Editing an antibody Fv against a SPIN-DOC-like zinc-finger domain

A glutamate on a helix of the target, a SPIN-DOC-like zinc-finger domain-containing protein from Bilateria, lay among tryptophan, serine and arginine side chains of the starting antibody. All complexes described here were modeled, and the outcomes drawn from them are predictions, not measurements.

Target sequence: MVLSKRRKVDTEGRIFQERWKNNYFFWEVGGKPVCLICSQQVAVAKEYNIKRHYETHAEKYGEYTGQLRTQKLNELASSLQKQQAVFSKCRDTHEG

Starting design: VH: QVQLVQSGAEVKKPGASVKVSCKASGYDITKSWMHWVRQAPGQGLEWIGKISPRRGRTHFNQKFEDRATLTVDRSTSTVYMELSSLRSEDTAVYYCAKSLGLSMGYWGQGTTVTVSS VL: DIQMTQSPSSLSASVGDRVTITCRTSGNIYNQLAWYQQKPGKAPKLLIYNADTLEDAVPSRFSGSGSGTDYTLTISSLQPEDFATYYCQHVYDYPFTFGGGTKVEIK

The predicted pose of the binder on its target:
Amino acid sequence: MVLSKRRKVDTEGRIFQERWKNNYFFWEVGGKPVCLICSQQVAVAKEYNIKRHYETHAEKYGEYTGQLRTQKLNELASSLQKQQAVFSKCRDTHEG
Amino acid sequence: QVQLVQSGAEVKKPGASVKVSCKASGYDITKSWMHWVRQAPGQGLEWIGKISPRRGRTHFNQKFEDRATLTVDRSTSTVYMELSSLRSEDTAVYYCAKSLGLSMGYWGQGTTVTVSS
Amino acid sequence: DIQMTQSPSSLSASVGDRVTITCRTSGNIYNQLAWYQQKPGKAPKLLIYNADTLEDAVPSRFSGSGSGTDYTLTISSLQPEDFATYYCQHVYDYPFTFGGGTKVEIK
């Protein structure tokens, strides 16, 4: 268990940042950053990793500005929540 | 190692057109937007517009929409900005800049365009 | 169009001073604001994006803050290489307008 340097690790890139939602179309799922565009999880919550992943989508999603970007974010987030609820329900049925 | 290299300085008469090139290296230009910005002598920065090199899709500051054209040659990784019906107030340094997230992270060296009567 | 009012237009400061530059917008830009540094004869350099996030390799003496229509760039201890002109820009919606600039000069 790592104790003595946890605050430095947490401040440098282990905490999901709210700005990543609108800026990069990311969401926090189970404490981990998940790309709303492709559903891929990024292993380490660091700005560099989130920004680098977004650059693979930046051409298409750079189209959305202003209110349209916020609307697209909400649309993608809603879709992810519905997918997570379905996966949880299906998994619980199999396991339970 | 993203690098944007622009064409050389231009001197033009009022009423002419100018076409400035911006050659990209160190990344795939089809993955991000290219912006154009100008700066008149002793003045601030003014956003002209942007292009998606993949699709040719453009968005302009309405001030320039009737006179500015943005194009791309994917085979040479080069984006072009053409400004027509030049006026003396179009004298400026013109920059290309690659998007990075929502902002402009990498800039060309600038191209001076002088419009003199 | 969202108007960007940057102040002051110029300032004089000494090495080691704390410098604060403000950018006020005519409408909410939801923290979609960038700060650039430009030295004479050079292209602008991105310092801060998303109002408060430092670009890679930018010294930690630079910081950004603000929300809504009011934003601030702070240099906590001015260094000789920081004498330049600074610009804010919103990237919320078209056109992506810049502030008028703030020239930081040596006293």

Antibody residues are labeled VH or VL and numbered sequentially along each chain. Each mutant was compared with its parent, the best design up to that point.

VH S52→E, in CDR-H2, was predicted to bind far worse. The serine had touched and hydrogen-bonded to that glutamate, target E59. The mutant could not be placed reliably on the target, so its contacts are unknown, but a longer, acidic side chain would plausibly crowd and repel E59.

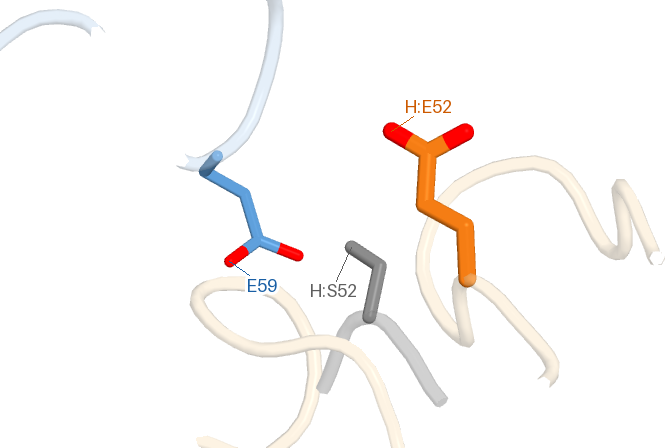
VH S52→E beside target E59, with the old side chain in gray, the new one in orange and the target in blue. Only one of the repeated predictions is pictured each time, with dashes for its possible hydrogen bonds; the text follows the consensus of the predictions, so the two can differ.

VH S52→A was predicted to stabilize the complex and was carried forward. Alanine gave up the hydrogen bond but still rested against target E59. This suggests that a compact fit mattered more here than the hydroxyl did.

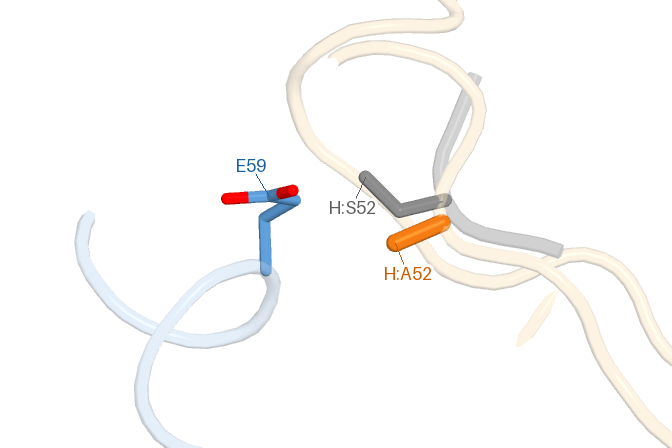
VH S52→A beside target E59.

VH W33→Q, in CDR-H1, left predicted affinity about the same and was not kept. Tryptophan had covered target E59, G62 and E63 and hydrogen-bonded to the backbone of A58 and E59. Glutamine retained only the E59 and G62 contacts, and VH R57 stopped packing against E63. New bonds from the backbone of VH K31, R54 and R55 to E59 may have compensated.

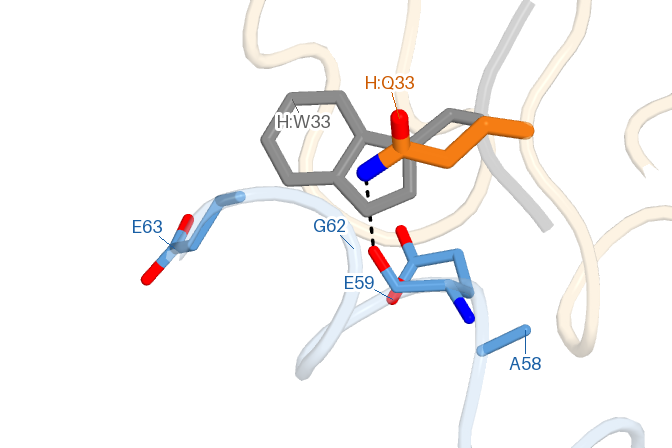
VH W33→Q with target A58, E59, G62 and E63.

VL Q32→S, in CDR-L1, underperformed in silico. Glutamine had hydrogen-bonded to target N22 and N23, whereas serine made no lasting contact, probably because it was too short to reach those amides. Contacts elsewhere were both gained and lost, and the parent stood.

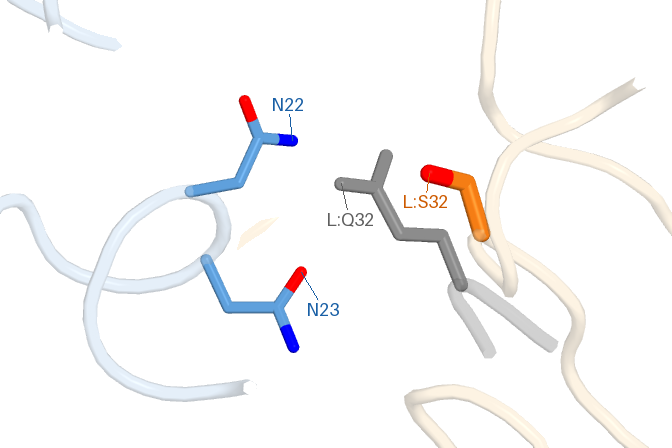
VL Q32→S with target N22 and N23.

VH K31→L, in CDR-H1, was computed to be unfavorable. Both side chains only grazed target E55, A58 and E59, so the contacts do not explain the result. Losing a positive charge near an acidic surface is one possible cause.

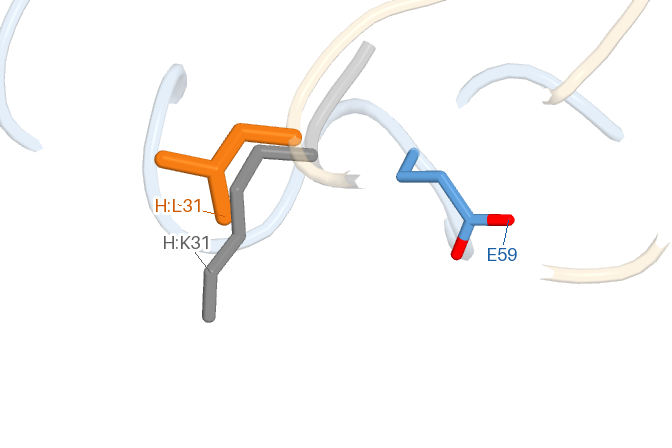
VH K31→L near target E59.

With VH L102→S, in CDR-H3, predicted affinity was lower. Leucine had lain against target N23, while serine merely brushed target R69, and VL N50 lost a hydrogen bond to target E47. Even a polar surface can benefit from nonpolar packing, which the leucine seems to have supplied.

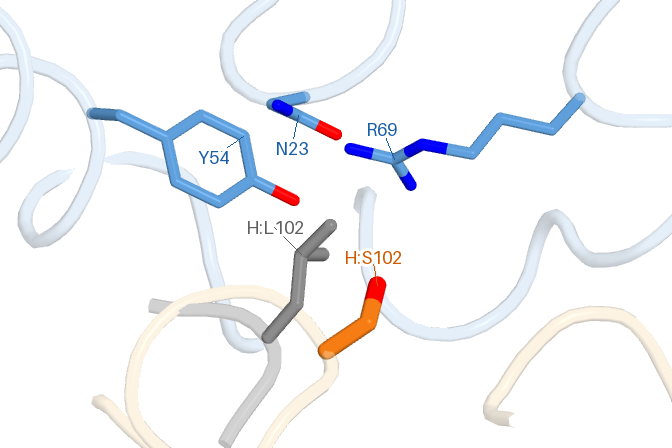
VH L102→S with target N23, Y54 and R69.

VL N28→F, in CDR-L1, was computed to be roughly neutral and was set aside. Neither residue held a steady contact with the target, so the aromatic ring apparently had nothing to settle against.

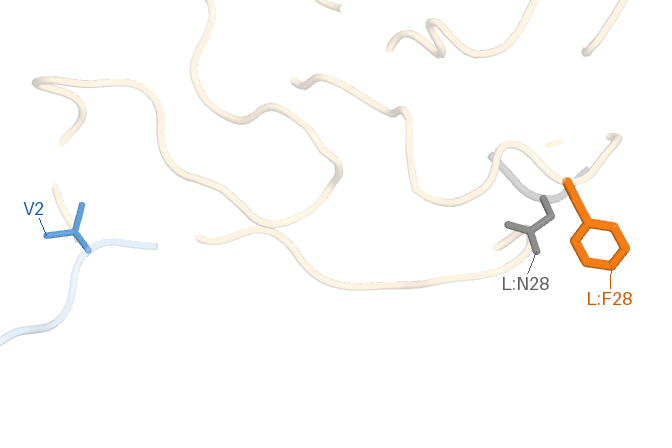
VL N28→F with target V2.

VL T53→I, in CDR-L2, outperformed the parent in silico and joined VH A52 in the new parent. Threonine had hydrogen-bonded to target R19 and touched target E47. Isoleucine packed against both, and VH R55 gained packing on target E59. Arginine and glutamate carry their charges on hydrocarbon stems, which may have suited the larger nonpolar side chain.

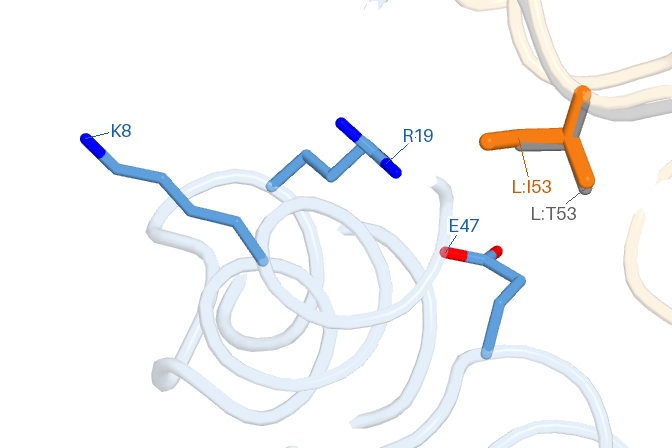
VL T53→I with target K8, R19 and E47.

VL Y92→H, in CDR-L3, was predicted to bind about as well as the parent, which was retained. The main-chain hydrogen bond to target G66 survived, although the packing there was lost. VL Y94 gained a bond to the backbone of target E63, while VL N50 lost its bond to target N23. The tyrosine ring itself appeared to contribute little.

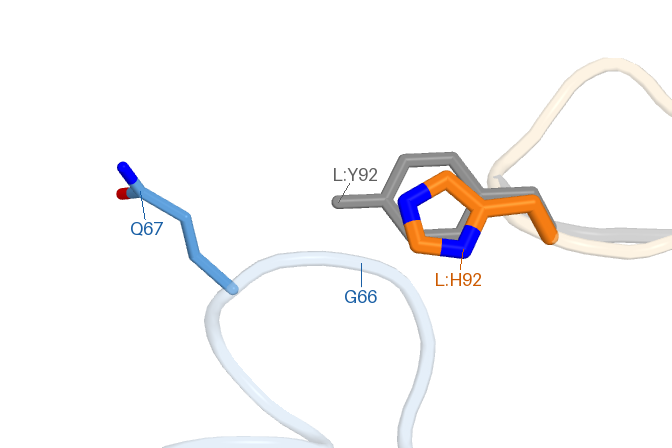
VL Y92→H with target G66 and Q67.

VH S99→N, in CDR-H3, made little difference to predicted affinity and was not adopted. Either residue made only glancing contact with target E55. VH R55 no longer packed against target E59, and the bond from VL N50 to target N23 disappeared, at no evident cost.

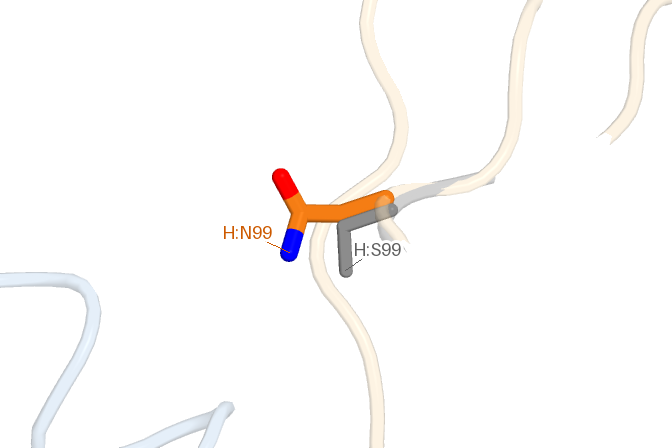
VH S99→N, with no target residue close enough to draw.

VH P53→T, in CDR-H2, was predicted to bind better, and this mutant became the parent. Proline had made no stable contact, and threonine scarcely reached target E59. Around it, however, the backbones of VH K31, R54 and R55 formed new hydrogen bonds to E59. Proline restricts the main chain, so replacing it may have let the loop settle around the glutamate.

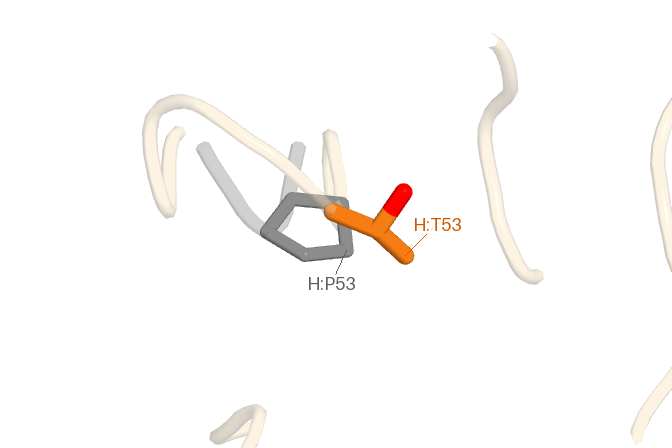
VH P53→T, with no target residue near enough to show.

VH W33→Q, now made on this parent, again performed about the same in silico, and tryptophan stayed. Glutamine kept the contacts with target E59 and G62 and dropped those with A58 and E63, while VH R54 lost its salt bridge to E59. Nothing was gained elsewhere this time, suggesting that the shared contacts were the ones that counted.

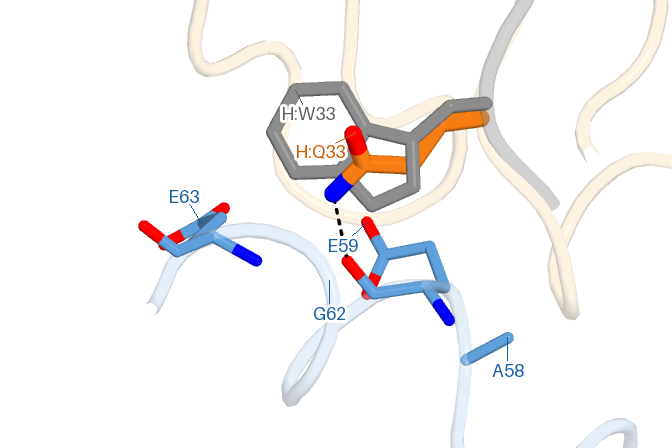
VH W33→Q among target A58, E59, G62 and E63.

VH G101→V, in CDR-H3, was predicted to destabilize the complex severely. Glycine had hydrogen-bonded through its backbone to target E55. Valine lost that bond and pressed against target Y24, K51, Y54 and E55. Although VL D52 gained a salt bridge to target R19, VH K98 lost its bridge to E55, VH L100 its packing on K51, and VH K31 its backbone bond to E59. The added bulk probably displaced the loop.

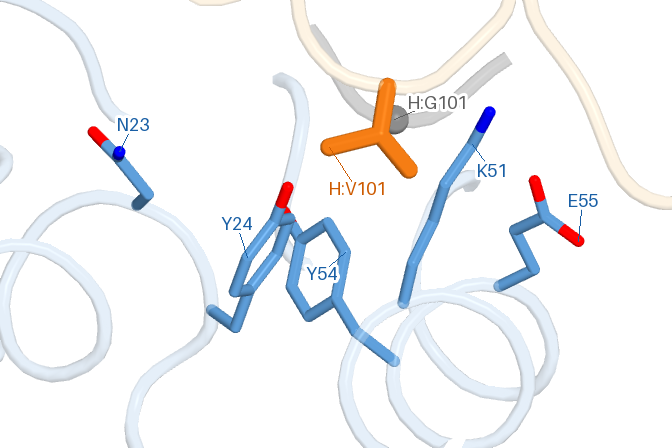
VH G101→V with target N23, Y24, K51, Y54 and E55.

VH A52→N lowered predicted affinity. Asparagine kept alanine's packing on target E59 and added hydrogen bonds to its side chain and backbone, but VH R54 and R55 lost their backbone bonds to that residue. New contacts with target E63 and R19 evidently did not make up the difference. Taken with serine and glutamate, this suggests that the position had room only for a small residue.

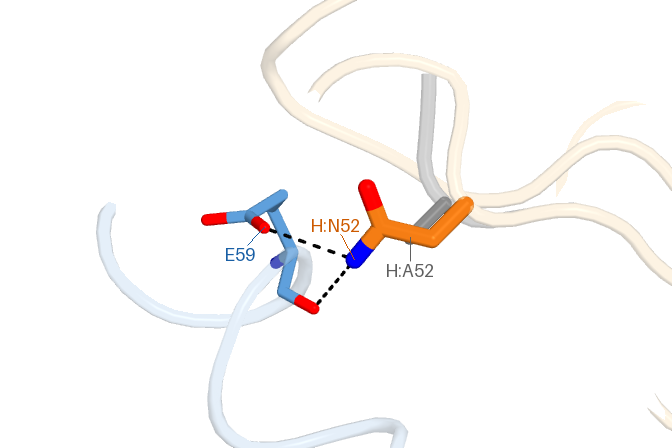
VH A52→N beside target E59.

VH G101→Y was computed to be highly unfavorable. Tyrosine preserved the backbone bond to target E55 and lay against target K51 and E55, yet the same VH K31, K98 and L100 contacts vanished as with valine. Bulk at this position, more than loss of its own hydrogen bond, was therefore the likely problem in both mutants.

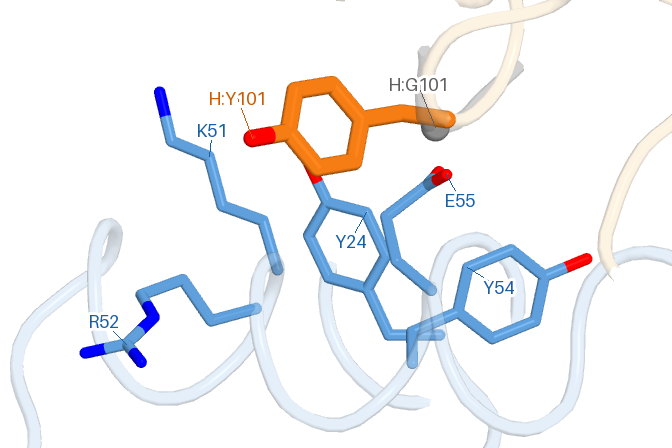
VH G101→Y with target Y24, K51, R52, Y54 and E55.

The best design carried VH S52→A / VH P53→T / VL T53→I. It was predicted to bind far better than the starting design, and its interface was modeled with confidence.

Final design: VH: QVQLVQSGAEVKKPGASVKVSCKASGYDITKSWMHWVRQAPGQGLEWIGKIATRRGRTHFNQKFEDRATLTVDRSTSTVYMELSSLRSEDTAVYYCAKSLGLSMGYWGQGTTVTVSS VL: DIQMTQSPSSLSASVGDRVTITCRTSGNIYNQLAWYQQKPGKAPKLLIYNADILEDAVPSRFSGSGSGTDYTLTISSLQPEDFATYYCQHVYDYPFTFGGGTKVEIK

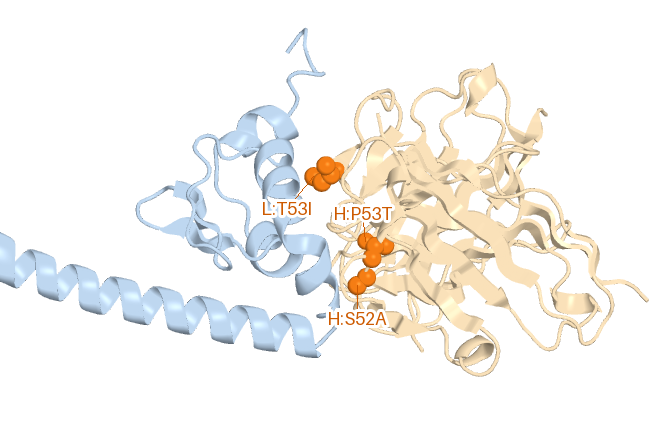
The final complex, with the target in pale blue, the antibody in pale orange and the changed side chains as orange spheres.

The predictions favored a binder that met the target's acidic helical surface with basic side chains and a close-fitting backbone. VH R54, R55 and R57 paired with target E59 and E63, and VH K98 with target E55. Around E59, the preferred residues were a small alanine at VH 52, threonine over proline at VH 53, and lysine over leucine at VH 31, while VH 33 accepted tryptophan or glutamine. CDR-H3 did best with glycine at VH 101 and leucine at VH 102.

On the VL side, the models favored glutamine at position 32 to reach target N22 and N23, and nonpolar isoleucine at 53 against target R19 and E47. VL Y49 and VL E55 held target K51, and CDR-L3 covered target T65 and G66, though most of those contacts went untested. The predictions argued against bulk at VH 101, larger or acidic residues at VH 52, and shortening VL Q32 or VH L102. Extra contacts at an edited residue were no sign of higher predicted affinity when its neighbors lost theirs.